The starting design is an antibody Fv that has no well-defined position on its target, a cupin type-2 domain-containing protein from Acinetobacter. All complexes described here are models, and the binding outcomes are predicted from them rather than measured.

Target sequence: MTNQAFQPFKMQAHLIGLHVENFKTTIESIHNKARSQADWIIGLKDFESTQALHGHYWEKHPKGDETLLLLSGKILLSYCDGQFQNIQSVMLQAGEVIVVPQNTWHRLEVHEAGQLMFFTPAQGSKIEKVEGEADV

Starting design: VH: EVQLVESGGGLVQPGGSLRLSCAASGYTFSDYLIHWVRQAPGKGLEWIGGISILSDFTIFSPKFKGRFTISADTSKNTAYLQMNSLRAEDTAVYYCARFEKFSEGNYWGQGTLVTVSS VL: DIQMTQSPSSLSASVGDRVTITCRASSSDSSIILHWYQQKPGKAPKLLIYSIDDLKSGVPSRFSGSRSGTDFTLTISSLQPEDFATYYCQQYLYDDDPTTFGQGTKVEIK

Predicted structure:
Amino acid sequence: MTNQAFQPFKMQAHLIGLHVENFKTTIESIHNKARSQADWIIGLKDFESTQALHGHYWEKHPKGDETLLLLSGKILLSYCDGQFQNIQSVMLQAGEVIVVPQNTWHRLEVHEAGQLMFFTPAQGSKIEKVEGEADV
Amino acid sequence: EVQLVESGGGLVQPGGSLRLSCAASGYTFSDYLIHWVRQAPGKGLEWIGGISILSDFTIFSPKFKGRFTISADTSKNTAYLQMNSLRAEDTAVYYCARFEKFSEGNYWGQGTLVTVSS
Amino acid sequence: DIQMTQSPSSLSASVGDRVTITCRASSSDSSIILHWYQQKPGKAPKLLIYSIDDLKSGVPSRFSGSRSGTDFTLTISSLQPEDFATYYCQQYLYDDDPTTFGQGTKVEIK
């Protein structure tokens, strides 16, 4: 793990790792996210379509809340119960922030291209493919 | 149209070195990783590693770390596989490829044969 | 790193047979993403199925993918003459870029 103080990095290729034990920050690769030793990661994602936000999958974070900050664009956040039923949705617009409570299944659908910043527990994420999409 | 073209294969002596090239076209080179995969005669596919052009970061299968290095030249839209200390078991067809995890984009070169023999 | 064990290593079948090929993951991690490829001699592999069960455009509908626990399955519902080939799975973890291939399954004419 290399931490180079006063060295700028591009967010598009990196994650910021936040470590609660020692309050240190690491700069990590987006290509090895599952191997991060951080407690939280911060990332920036440019998106043009629902696929760019992996919105064909339900996702949850059992180890903590996720915070989403939409810098530009428009996304529909949907969330549901543990049986993927009782789906509820909220539209997130540029400049808005939303907290997804820990262990809550959610997905993102792109309505307008933009940039999303996410603050996510580094480990333990779960995914499930959205049911009923095999025919589309 | 996305195209990947390998070159630089050939016959090499044990202990020798060889650099393979993967020329990419038809897309924005820095937007995707380039991967190297090899296939020994009659054997299966074996992932060697890849490079993120954007971050200039390489990933490797643990098996290949050390003797092989991967690099790229963005001015030429070309990725490279440098192979050192070659052995007979490195004889294979070497492919470069562009994989997509969540969509159907999937592009391979035609492969380049490396033969390591005395 | 997730190990993928592909089975069988080869099989013999007749035109019209239903064929199943399995890749078993060393972990039941729900974050596994898996692709299926067909390869004919002298050719690069061709993607058939991506993301576990999505059919690539232009691939015949007799090919399908599925998952049950640690087992990922490619099914050919009615084998055709052009389907005699070697098949490979390829896996990723959802959040990572390292990948691995199964060892392959050769489908031969009976």

Binder residues carry the prefix H: (heavy chain) or L: (light chain), and target residues carry none. Numbering runs sequentially along each chain.

The first variant is L:S30D, in CDR-L1, where the serine has no assignable contacts because the pose is uncertain. It is expected to be a weaker binder than the starting design. The Fv remains unsettled with the aspartate, so contacts cannot explain the decline. The starting design stays the running best.

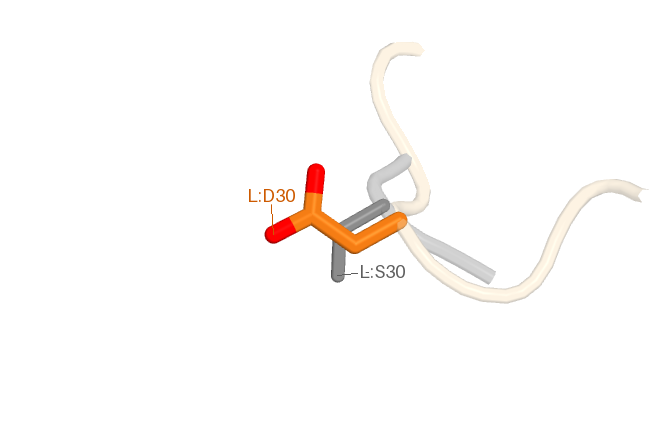
L:S30D, with the old binder laid onto the new pose and no target residue near enough to draw; close-ups show the old side chain in gray, the new in orange and target residues in blue. Dashes in these pictures mark polar contacts in a single prediction; some don't hold up in repeat predictions, and the text doesn't count them.

H:S55D replaces a CDR-H2 serine that likewise has no defined partner. Predicted affinity increases greatly, and the edit is carried forward. The Fv now takes up a defined pose, with H:Asp55 resting against Ala13 in a target helix. The carboxylate may help fix the loop at this polar edge of the site, although so modest a contact does not by itself explain the size of the gain.

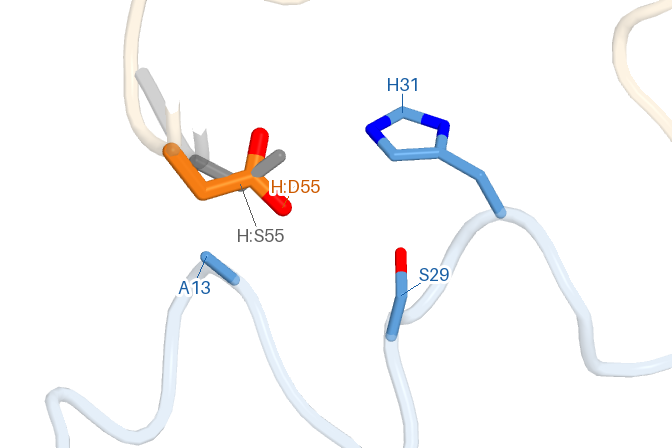
H:S55D with target Ala13, Ser29 and His31.

In CDR-H3, H:F102Q removes a ring that packs against His54 and Tyr57. The modelled interface deteriorates, and H:Phe102 is kept. The glutamine reaches the same residues, H:Ser103 gains a hydrogen bond to Gln51, and L:Asp96 meets Asn32 and the backbone of Lys33, while H:Leu54 leaves Ala13. A flexible amide is probably a poorer partner for these aromatic side chains than a flat, nonpolar ring.

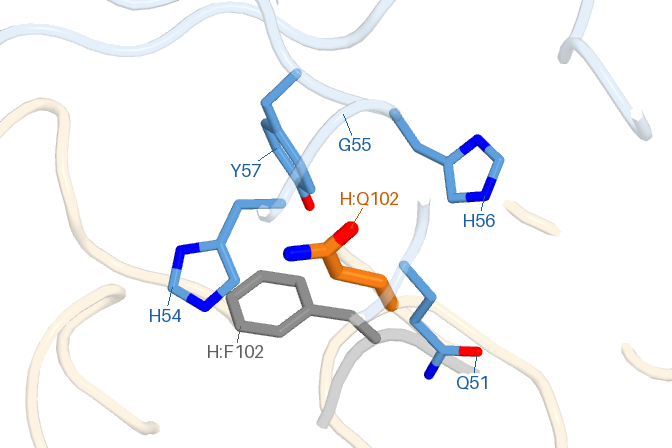
H:F102Q with target Gln51, His54, Gly55, His56 and Tyr57.

H:F57E changes the CDR-H2 phenylalanine that lies against Ser29 and His31. This variant is expected to bind more weakly than the running best and is dropped. The pose shifts, and the glutamate forms a salt bridge with Arg35. H:Ser52 trades His31 for Asn32, H:Leu54 moves from Ala13 to Ser29, and H:Tyr32 comes to rest on His31. The ring likely holds CDR-H2 in register over His31, a role that the new ion pair does not fill.

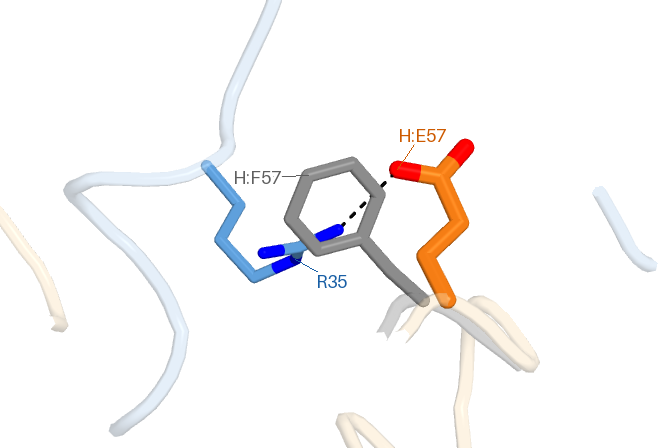
H:F57E with target Arg35, the old binder laid onto the new pose.

L:Y94F deletes the hydroxyl of a CDR-L3 tyrosine that hydrogen-bonds to His54 and Glu59 and packs against them, Tyr57 and Ile127. Predicted affinity is essentially unchanged, and the tyrosine stays. Phenylalanine preserves the packing without the hydrogen bonds, which suggests that the ring supplies most of what this position contributes.

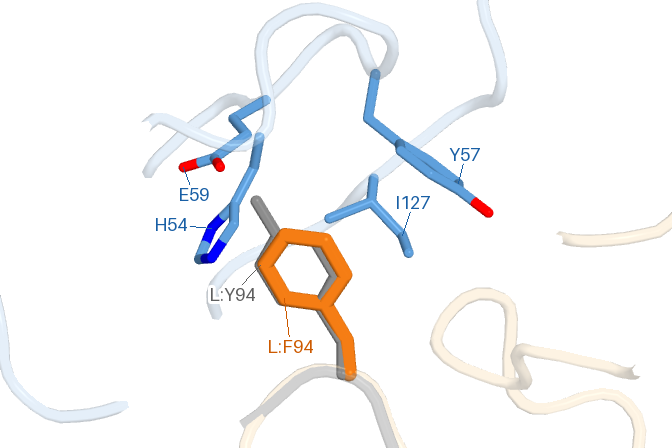
L:Y94F with target His54, Tyr57, Glu59 and Ile127.

H:D31N neutralizes a CDR-H1 aspartate that makes no lasting contact with the target. The modelled interface is about as good as before, and the edit is not adopted. The asparagine also finds no partner, and H:Phe57 loses touch with Ser29 at no evident cost. The charge probably matters little because it lies outside the contact surface.

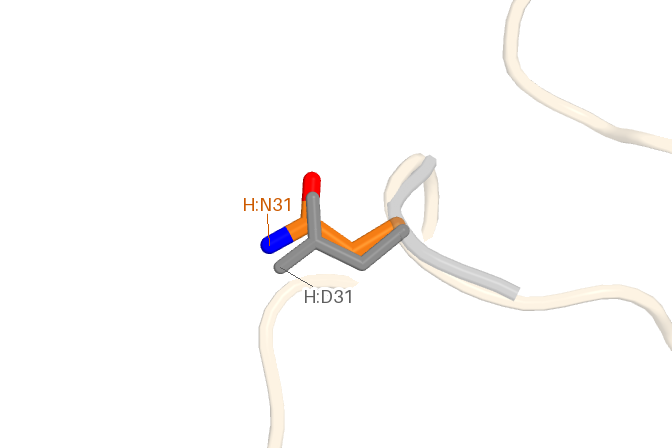
H:D31N, with no target residue near enough to draw.

L:P98I alters a CDR-L3 proline that is also without a steady partner. The variant is expected to be a stronger binder and becomes the running best. The isoleucine just grazes Arg35, and H:Ile59 now packs against His31. With so light a direct contact, the benefit may come partly from releasing the proline's backbone constraint and letting the neighbouring loops settle.

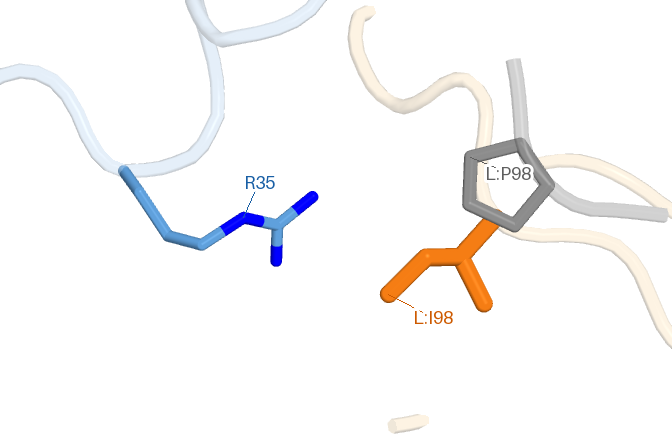
L:P98I with target Arg35.

H:D31N + L:D54S pairs the CDR-H1 edit with replacement of a CDR-L2 aspartate that forms a salt bridge with Lys129; H:Asp31 still touches nothing consistently. Predicted affinity holds level, and neither edit is kept. H:Asn31 remains free of the target, while L:Ser54 hydrogen-bonds to Lys129, plausibly standing in for the lost ion pair.

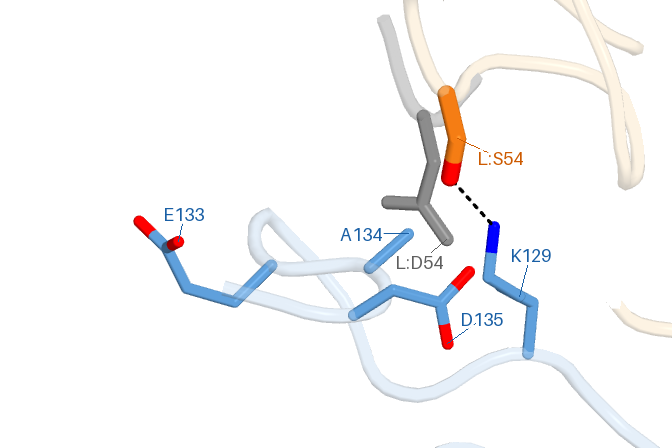
L:D54S with target Lys129, Glu133, Ala134 and Asp135.

H:D31N is next made alone on the running best, which now contains L:Ile98, again replacing an unengaged aspartate. There is no appreciable change in the modelled interface, so H:Asp31 remains. The asparagine again makes no steady contact, consistent with a peripheral position.

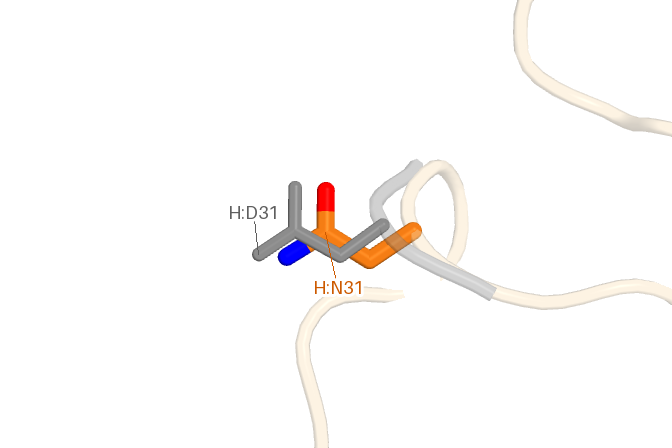
H:D31N in the design carrying L:Ile98, with no target residue near enough to draw.

L:D54S alone removes the carboxylate paired with Lys129. This variant is expected to bind about as well as the running best, which is retained. The serine again hydrogen-bonds to the lysine. Exposed salt bridges often yield little net energy because water competes for both charges, which may be why a neutral polar group suffices.

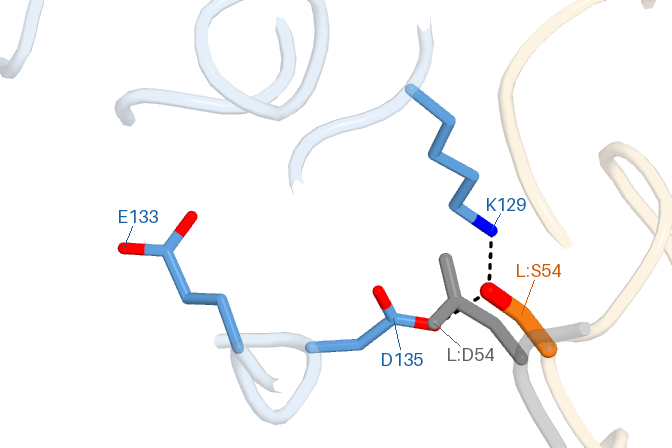
L:D54S with target Lys129, Glu133 and Asp135.

L:D54S + L:Y94F edits both the aspartate bridging to Lys129 and the tyrosine, which here hydrogen-bonds to His54 and Glu59 and packs against them, Ser125 and Ile127. Predicted affinity stays much the same, and the pair is set aside. L:Ser54 hydrogen-bonds to Lys129, L:Phe94 keeps the ring contacts, and L:Ile98 packs against Arg35. The lost polar interactions appear dispensable even in combination.

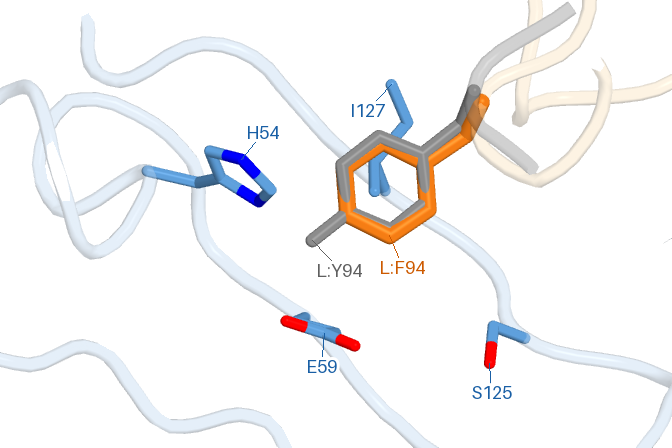
L:Y94F with target His54, Glu59, Ser125 and Ile127.

L:S51E + L:D95R changes CDR-L2 and CDR-L3 together. L:Ser51 hydrogen-bonds to Lys129 through its backbone, while L:Asp95 packs and forms a salt bridge with Lys33 and shares a backbone hydrogen bond with Ala34. The modelled interface improves, and both edits are carried forward. L:Glu51 keeps the backbone bond and adds packing and a hydrogen bond with Tyr57. L:Arg95 gives up the Lys33 salt bridge and the Ala34 bond but still lies along Lys33, now forming a salt bridge with Glu59 and packing and hydrogen-bonding with Ser125. Elsewhere, L:Ile98 packs against Arg35 and L:Tyr94 loses its bond to His54. The longer side chains probably help by reaching the target's strands, though their separate contributions are unknown.

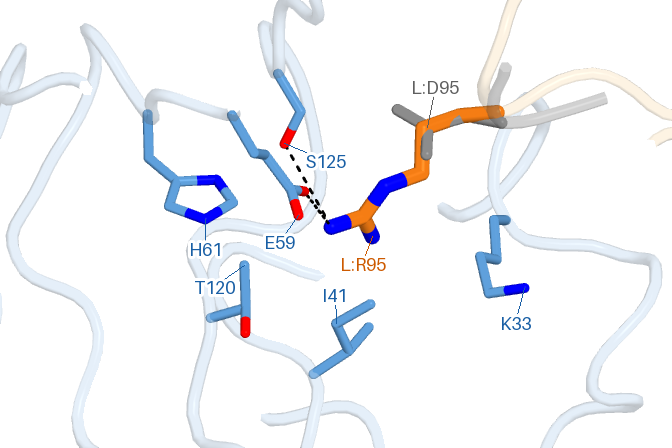
L:D95R with target Lys33, Ile41, Glu59, His61, Thr120 and Ser125.

H:D55E + L:R95K preserves the charge at both positions. In the running best, H:Asp55 rests on Ala13 and hydrogen-bonds to Ser29, and L:Arg95 engages Lys33, Glu59 and Ser125. Predicted affinity decreases, and the edits are discarded. H:Glu55 keeps the aspartate's contacts and also packs against Ser29, but H:Ser52 loses its hold on His31. L:Lys95 retains the Glu59 salt bridge, loses Ser125 and puts its charge close to that of Lys33. The longer acid may displace CDR-H2, or lysine may lack the hydrogen-bonding span of a guanidinium group; either edit, or both, could be responsible.

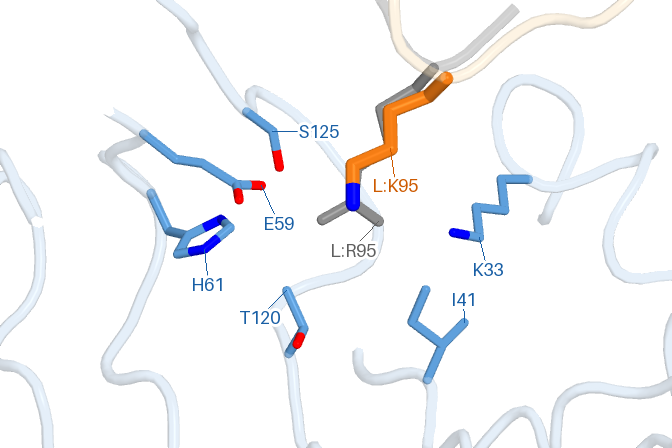
L:R95K with target Lys33, Ile41, Glu59, His61, Thr120 and Ser125.

H:D55S + L:E51S restores the starting serines, removing the aspartate that meets Ala13 and Ser29 and the glutamate that meets Tyr57 and Lys129. The variant is expected to be a much weaker binder, and the running best stands. The Fv no longer adopts a reliable pose. Loss of H:Asp55 is the likelier cause, since earlier designs settled with L:Ser51 and none does with H:Ser55, but this variant does not separate the edits.

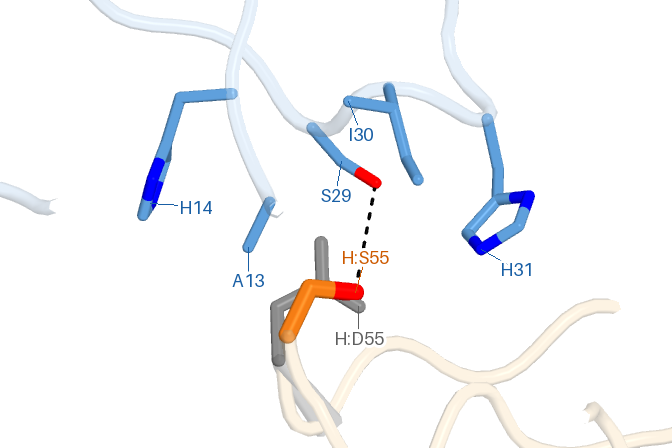
H:D55S with target Ala13, His14, Ser29, Ile30 and His31.

The best design overall is H:S55D + L:S51E + L:D95R + L:P98I. It is predicted to bind far more strongly than the starting design, with moderate confidence in the modelled interface.

Final design: VH: EVQLVESGGGLVQPGGSLRLSCAASGYTFSDYLIHWVRQAPGKGLEWIGGISILDDFTIFSPKFKGRFTISADTSKNTAYLQMNSLRAEDTAVYYCARFEKFSEGNYWGQGTLVTVSS VL: DIQMTQSPSSLSASVGDRVTITCRASSSDSSIILHWYQQKPGKAPKLLIYEIDDLKSGVPSRFSGSRSGTDFTLTISSLQPEDFATYYCQQYLYRDDITTFGQGTKVEIK

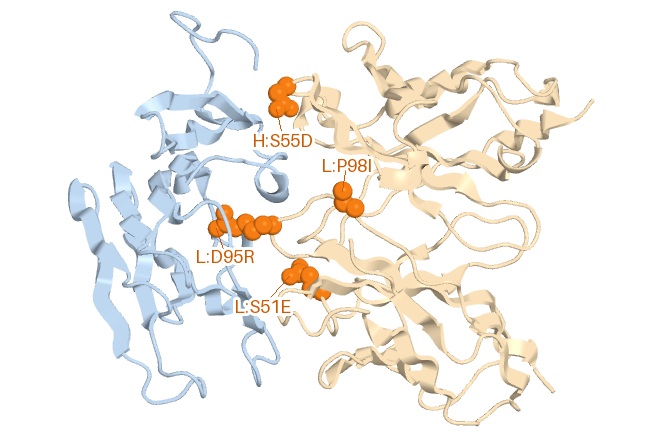
The final complex, with the target in pale blue, the binder in pale orange and side chains that differ from the start as orange spheres.

Against this target, the predictions favor a CDR-H2 seated over Ala13, Ser29 and His31. Aspartate at H:55 has the strongest support, and H:Phe57 joins H:Leu33, H:Ser52 and H:Ile59 around His31. Aromatic side chains are favored at H:102, against His54 and Tyr57, and either tyrosine or phenylalanine serves at L:94, against Glu59 and Ile127. Glutamate at L:51, reaching Tyr57, and arginine at L:95, reaching Glu59 and Ser125, are favored as a pair. Isoleucine is preferred to proline at L:98, beside Arg35.

Acidic residues meet the target's basic rim, with L:Asp29 at Lys126, L:Asp96 at Arg35, and L:Asp53 and L:Asp54 at Lys129. Of these only L:54 is varied, and it accepts serine, much as H:31 accepts asparagine. The predictions disfavor serine at H:55, glutamate at H:57, glutamine at H:102 and the combination of H:Glu55 with L:Lys95. Aspartate at L:30 is also disfavored, though it is tried only in the unsettled starting design. Above all, they argue against giving up aromatic packing in exchange for new polar contacts.